# Fitting a nanobody to a bacterial UPF0033 domain

A site made of a β-strand and a neighbouring helix poses several chemical problems at once. The strand's backbone offers hydrogen bonds, hydrophobic side chains invite burial, and polar groups need compensation for any water they lose. This bacterial UPF0033 domain-containing protein presented such a site to a nanobody (VHH). Every structure and binding effect described here was a computational prediction, not a measurement.

Target sequence: MEEKRYVLDLRGEPCPYPVVYSLQVLAELESGALLEILADCPQSFKSVPEEVVKAGYEMVEPPQKIGPTLRFLVRKP

Starting nanobody: QLQLVESGGGLVQAGGSMRLSCAASRNGDIDSVGWHRQAPGKQRELVAKIFPGPPIYADSVKGRFTISRDNTKNTVYLQMNSLKVEDTAVYYCAARVDDDNGKYWGQGTQVTVSS

Predicted structure:
């Protein structure tokens, strides 16, 4: 089974748009897809994982901070 | 009804660049538009897609391909840089319009990357 991996770069987007755009993209991806999300609005570190889990998606790894960049890896079940 | 016309494909050497164009037949609101590709013996895969926010890219093309939109011409572009033999495929433009709930496809344009 081949897992497709996509990148969504939301660095430079003010809160709450990283949540809004992440959910919008996840809704359109196929089941089993992996989405790497990059953001830099500090509230996103908490809000993106909370809202994607609330919507039924899976955090594949704990959220990461890499300098100013926030990184999330999410799977659409 | 929406018709999509791709152009810009052809033969290019590895490491080269090529720009694909996708012109829409009418001036409608397109909710999302993107490029897919199908290599010989492979399934069709999404390459890049424009949403109201920032675009998404397949991991395999991030940093090499750029999708953009010229709203004045109803045209979407895929700029492909640092091309690899693995990028050889038929590239299809696909779009979804506002209330149609359907997806429209172009007929595809062949991109061949030679080493």
């Amino acid at each position: 089974m081949e897992e497709k991996r996509y990148v969504l770069d939301l660095r430079g987007e003010p809160c709450p748009y990283p949540v809004v755009y992440s959910l919008q993209v996840l809704a359109e991806l196929e089941s089993g897809a992996l989405l790497e999300i990059l953001a830099d609005c500090p509230q996103s570190f908490k809000s993106v994982p909370e809202e994607v889990v609330k919507a039924g998606y899976e955090m594949v790894e704990p959220p990461q901070k890499i300098g100013p960049t926030l990184r999330f890896l999410v799977r659409k079940p | 009804q929406l018709q999509l016309v791709e152009s810009g494909g052809g033969l290019v050497q590895a490491g080269g660049s090529m720009r694909l164009s996708c012109a829409a037949s009418r001036n409608g609101d397109i909710d999302s538009v993107g490029w897919h590709r199908q290599a010989p013996g492979k399934q069709r895969e999404l390459v890049a897609k424009i949403f109201p926010g920032p675009p998404i890219y397949a991991d395999s093309v991030k940093g090499r391909f750029t999708i953009s939109r010229d709203n004045t011409k109803n045209t979407v572009y895929l700029q492909m840089n640092s091309l690899k033999v693995e990028d050889t495929a038929v590239y299809y433009c696909a779009a979804r319009v506002d209330d149609d709930n359907g997806k429209y496809w172009g007929q595809g344009t062949q991109v061949t990357v030679s080493s």

Numbering runs sequentially along each chain and follows no antibody scheme. At the start, the binder's CDR2 lay against the target strand around V7 and the helix carrying Y21, Q24, V25 and E28, with further contacts from the framework and CDR3. Each variant was made from the incumbent, the best design so far.

## 1. Y57M

Binder Y57, in CDR2, formed a backbone-to-backbone hydrogen bond with target V7. With Y57M, the predicted association seemed to deteriorate, and tyrosine stayed. Methionine kept the same bond, so the contacts did not explain the loss.

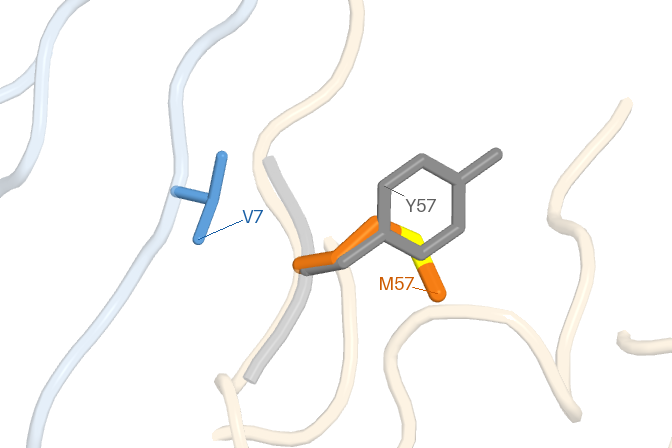
Y57M beside target V7, with the old side chain gray, the new one orange and the target blue. Here and below, any dashes link polar atoms that lie close in one sampled model; only those that persist from model to model count as bonds in the text.

## 2. R96S

Binder R96, in CDR3, formed a salt bridge with target E28. As for R96S, predicted binding was essentially unaffected, and the incumbent stood. Serine made no lasting contact with the target. The bridge may have been dispensable because binder K49 also paired with that glutamate.

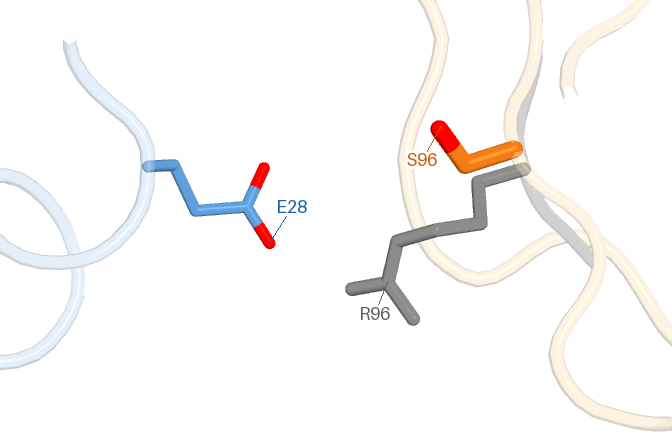
R96S shown with target E28.

## 3. I56W

Binder I56, in CDR2, rested against target L8 and V25, between strand and helix. Carrying I56W, the binder was predicted to bind far worse than the incumbent, and the change was dropped. The variant could not be placed on the target with confidence. The bulky indole ring probably did not fit the space.

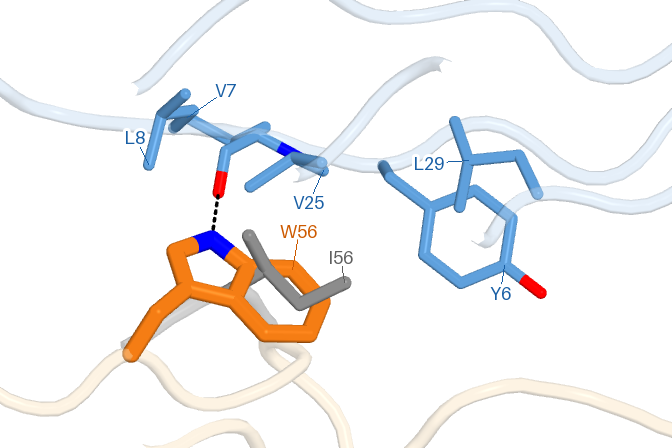
I56W among target Y6, V7, L8, V25 and L29.

## 4. I56V

This change shortened the same isoleucine, lying against target L8 and V25, by one carbon. Were I56V adopted, the prediction ran, the target would be held far more tightly. The variant became the incumbent.

Valine kept both hydrophobic partners, and binder framework residue E45 now also pressed against its salt-bridge partner, target K4. A smaller side chain, still β-branched, may have let the two surfaces settle closer together.

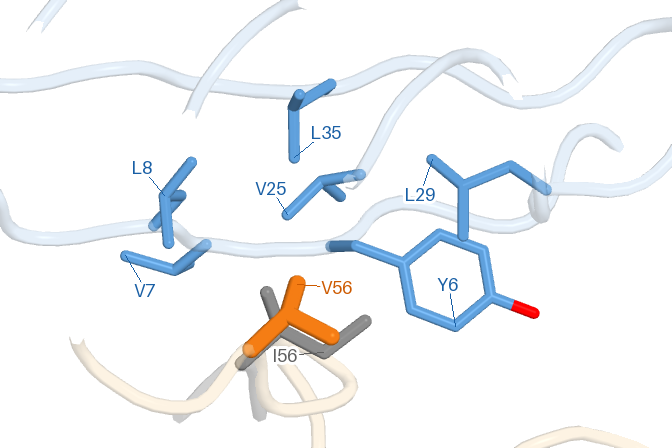
I56V among target Y6, V7, L8, V25, L29 and L35.

## 5. G53L

Binder G53, in CDR2, only grazed target Y21. The predicted call on G53L was greatly reduced binding, so glycine stayed. Leucine lay against Y21, but binder F51 lost its contact with target Q24. The added side chain may have displaced the loop, so a new contact was not necessarily a gain.

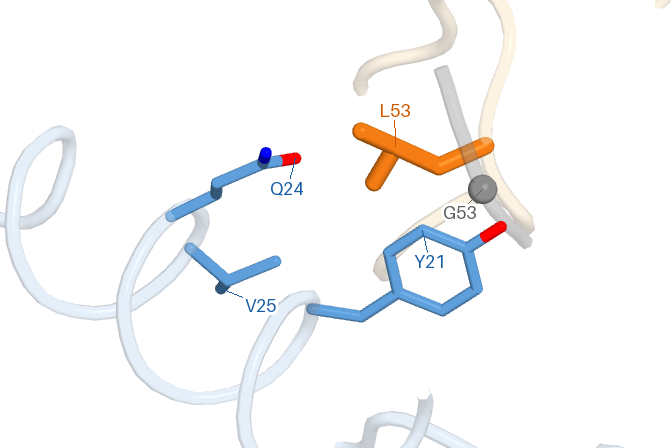
G53L beside target Y21, Q24 and V25.

## 6. P52D

In the incumbent, CDR2 residue P52 made only glancing contact with target Y21 and Q24. With P52D in place, the target was engaged better in the model, and I56V/P52D became the incumbent.

Aspartate sat against target Q24 and hydrogen-bonded to it. A carboxylate can accept a hydrogen bond from a glutamine amide, which proline's ring cannot, and this likely accounted for the gain.

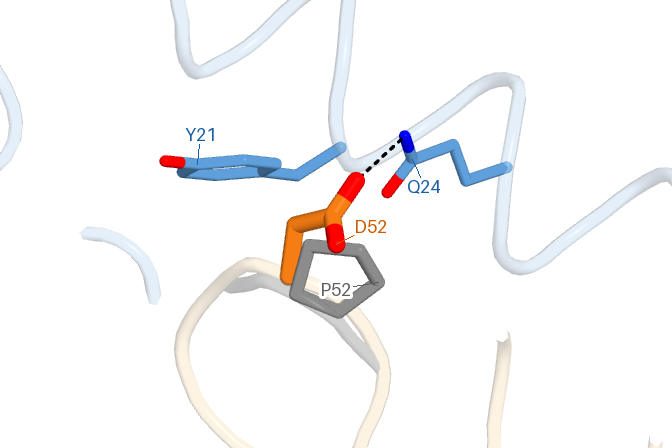
P52D beside target Y21 and Q24.

## 7. P54V

Binder P54, in CDR2, nestled against target L10, E13 and Y21. With P54V, the modelled association seemed to deteriorate sharply, and proline was retained.

Valine kept only E13. Binder K49 gained packing against target E28, but binder S32 lost its hydrogen bond to that residue and F51 its contact with it. The bond from binder D52 to target Q24 also broke. Proline's rigid ring probably positioned its neighbours as well as filling space.

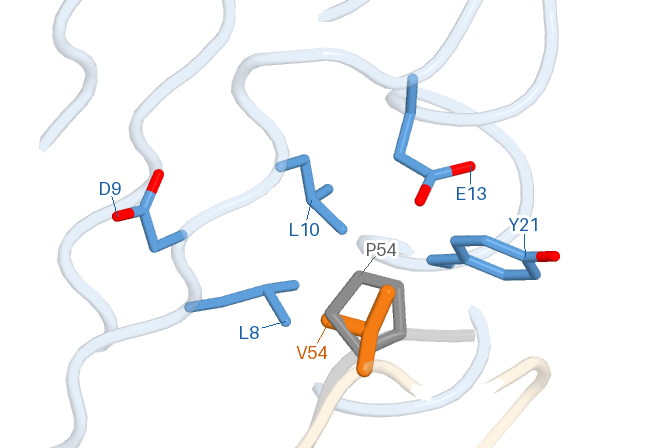
P54V among target L8, D9, L10, E13 and Y21.

## 8. P55A

The next CDR2 residue, P55, lightly brushed target V7 and L8. On the matter of P55A, predicted binding suffered, and the change was discarded. Alanine skimmed those residues and target D9, while binder D52 lost its bond to target Q24 and binder D59 its packing against V7. This proline may have mattered chiefly for loop shape.

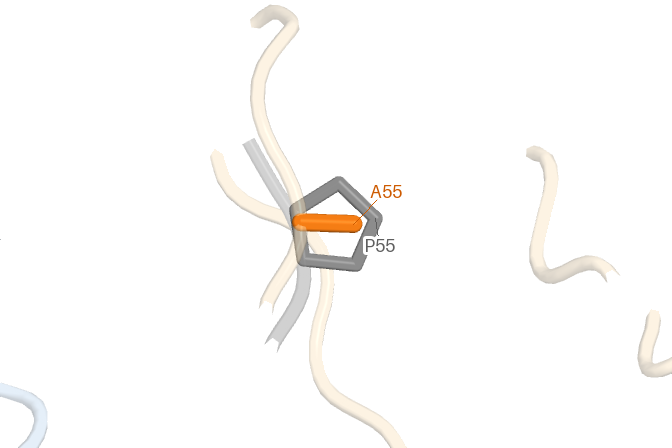
P55A, with no target residue near enough to be drawn.

## 9. G28S

Binder G28, in CDR1, had no stable contact with the target. Carrying G28S, the binder was expected to bind much like the incumbent, which stayed. Serine found no partner either, presumably because the position lay outside the interface.

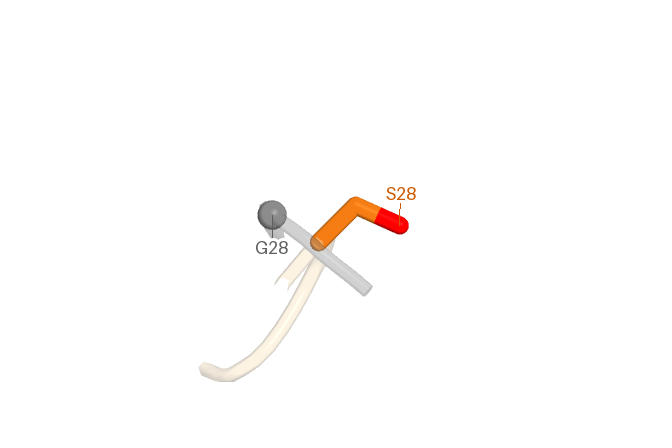
G28S, with no target residue within drawing range.

## 10. D29H

Neighbouring binder residue D29 likewise had no persistent target partner. Had D29H been adopted, the target would have been held about equally tightly, by prediction, and the incumbent was kept. Histidine also made no steady contact, suggesting that the negative charge here mattered little.

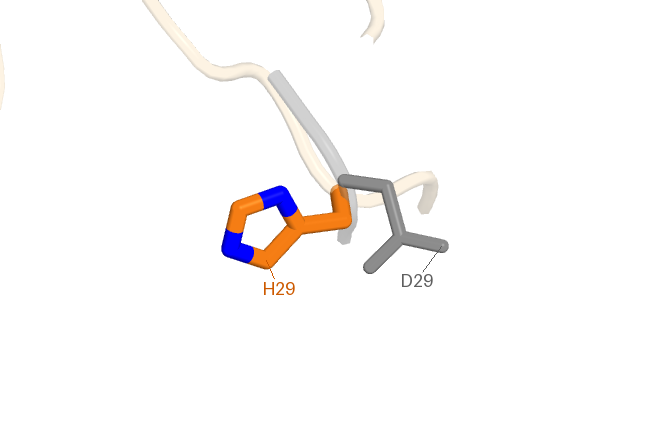
D29H, with no target residue close enough to appear.

## 11. F51H

Binder F51, in CDR2, lay across Q24, V25 and E28 of the target helix. For F51H, the predicted call was little effect on binding, and phenylalanine stayed. Histidine packed against Q24 alone but also hydrogen-bonded to it. The polar bond may have offset the lost packing.

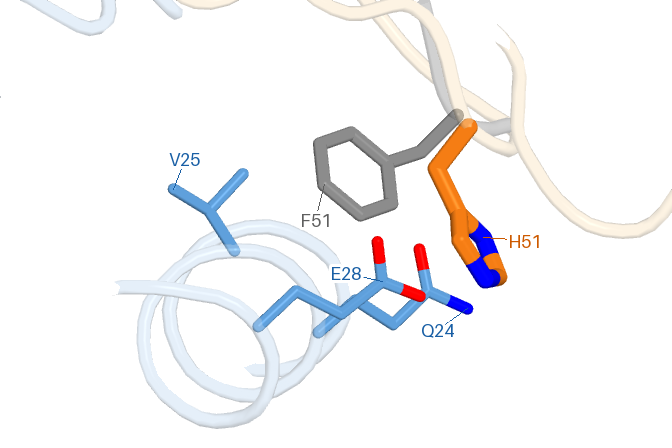
F51H against target Q24, V25 and E28.

## 12. G53V

Valine replaced binder G53, which sat at the fringe of target Y21. With G53V in place, the modelled target was engaged far worse than by the incumbent, which remained.

Valine pressed on Y21, but target Q24 lost both its packing with binder F51 and its hydrogen bond with binder D52. As with leucine, the likely cause was crowding, or the loss of a backbone conformation that glycine adopts easily.

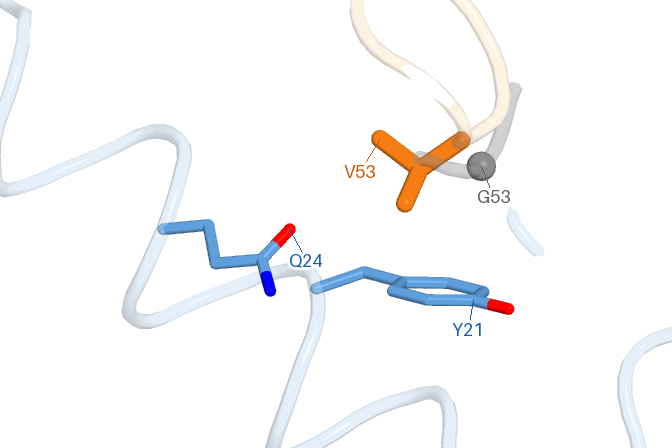
G53V beside target Y21 and Q24.

## 13. F51D

Aspartate replaced the binder's F51 ring, which covered target Q24, V25 and E28. With F51D, the computed association seemed to deteriorate greatly, and the change was dropped.

Like histidine, aspartate touched and hydrogen-bonded to Q24, but it also brought a negative charge close to E28. The hydrogen bonds from binder S32 to target E28 and from binder D52 to target Q24 disappeared. The contrast with histidine pointed to charge repulsion.

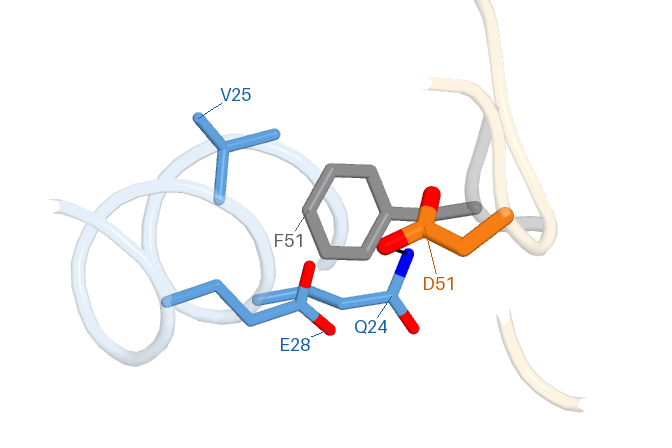
F51D against target Q24, V25 and E28.

## 14. P54N

Asparagine replaced binder P54 in its seat against target L10, E13 and Y21. In the case of P54N, predicted binding suffered badly, and proline stayed.

Asparagine only brushed target D9. Binder S32 lost its bond to target E28, and binder F51 came away from target Q24 and E28. In the framework, Q43 met target E30, E45 came near that same like-charged residue, and L46 gained a backbone hydrogen bond to target Y6. The binder appeared to have shifted once the proline no longer braced the loop.

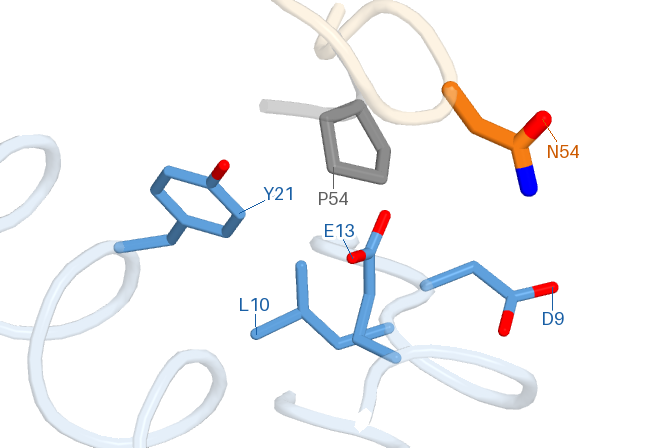
P54N among target D9, L10, E13 and Y21.

## 15. G53L

Leucine again replaced binder G53, marginally in contact with target Y21, this time with D52 next door. Carrying G53L, the binder was predicted to bind far worse than the incumbent, and glycine was kept.

Leucine met Y21, while binder F51 and D52 lost their packing and hydrogen bond, respectively, with target Q24. Binder S32 also lost its bond to target E28. The loop apparently could not accommodate bulk here in either background.

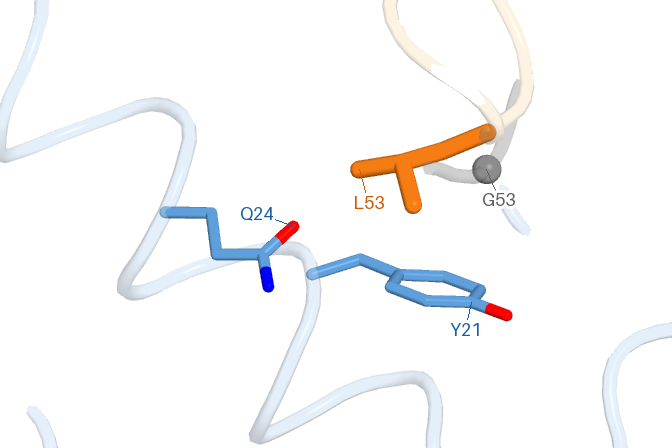
G53L beside target Y21 and Q24.

## 16. Y57M

Binder Y57, bonded through its backbone to target V7, was now changed in the I56V/P52D background. Were Y57M adopted, the target was expected to be held about as tightly, and the incumbent stood. The backbone bond persisted, and binder V56 gained contact with target Y6. That contact may have offset the cost seen in the starting design.

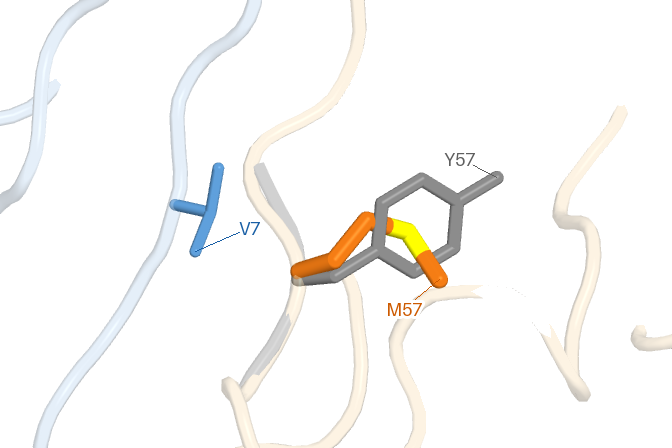
Y57M shown with target V7.

## 17. F51N

A small neutral amide replaced binder F51 over target Q24, V25 and E28. The predicted call on F51N was roughly unchanged binding, so phenylalanine remained. Asparagine gave up the packing but hydrogen-bonded to E28. Because asparagine and aspartate are similar in size, this strengthened the inference that charge had undermined F51D.

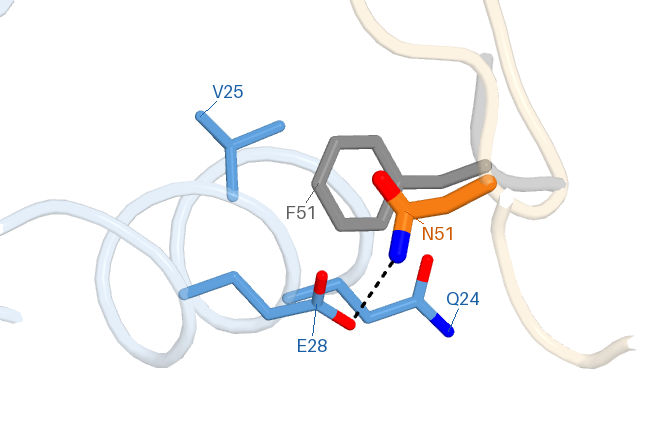
F51N against target Q24, V25 and E28.

## 18. V56I

Binder V56, against target L8 and V25, was returned to isoleucine. With V56I in place, the target was predicted to be engaged worse than by the incumbent, and valine stayed. Isoleucine touched the same residues, so the contacts alone did not explain the difference. Together with the tryptophan result, it suggested limited room.

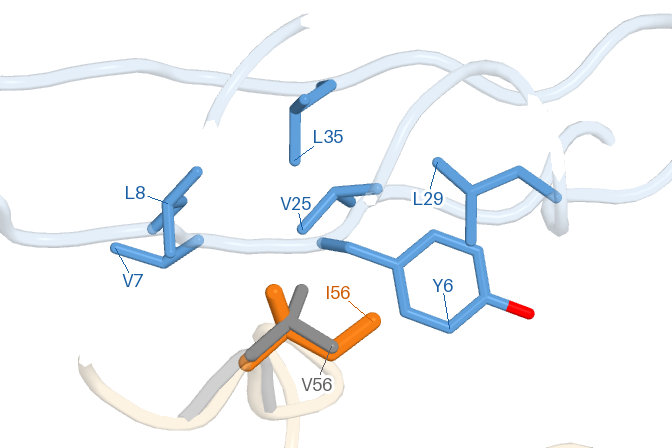
V56I among target Y6, V7, L8, V25, L29 and L35.

## 19. Y57V

Valine replaced binder Y57, the backbone partner of target V7. With Y57V, the predicted association seemed to hold, and the incumbent was retained. The hydrogen bond survived, and binder V56 again reached target Y6. In this background, the position probably contributed mainly through its backbone.

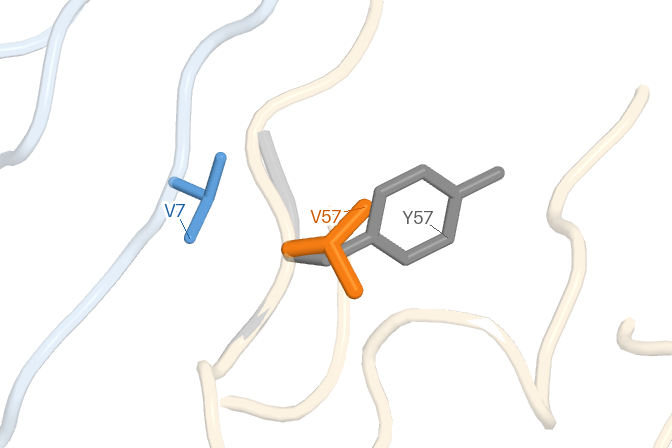
Y57V shown with target V7.

## The best design and what the target wanted

The best design was I56V/P52D, predicted to bind far better than the start and modelled with a confident interface.

Final nanobody: QLQLVESGGGLVQAGGSMRLSCAASRNGDIDSVGWHRQAPGKQRELVAKIFDGPPVYADSVKGRFTISRDNTKNTVYLQMNSLKVEDTAVYYCAARVDDDNGKYWGQGTQVTVSS

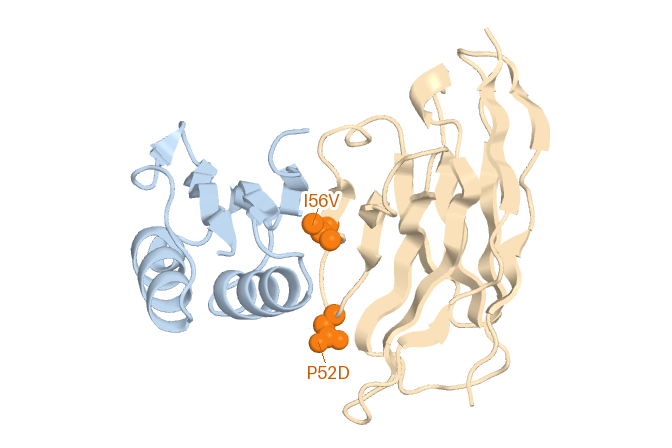
The whole final complex, with the target pale blue, the binder pale orange and the side chains changed by I56V/P52D as orange spheres.

The predictions favored a compact CDR2 that kept its shape. At binder position 56, valine suited the space by target L8 and V25 better than isoleucine, while tryptophan was highly unfavorable. Aspartate was preferred to proline at 52, where it bonded to target Q24. Glycine at 53 and prolines at 54 and 55 beat every replacement tried, with P54 covering target L10, E13 and Y21. Position 51 accepted phenylalanine, histidine or asparagine.

Along the target strand, binder Y57 and D59 supplied backbone hydrogen bonds to V7 and R5. Binder L46 and A58 lay against target Y6, binder K62 lay against V7, and binder E45 paired with K4. Target E28 was met by binder S32, K49 and R96, although the arginine appeared dispensable in the starting design. Binder positions 28 and 29 tolerated the changes tried, as did 57 in the final background.

The predictions argued against bulk at binder positions 53 and 56, against replacing the prolines at 54 and 55, and against a negative charge at 51, beside target E28.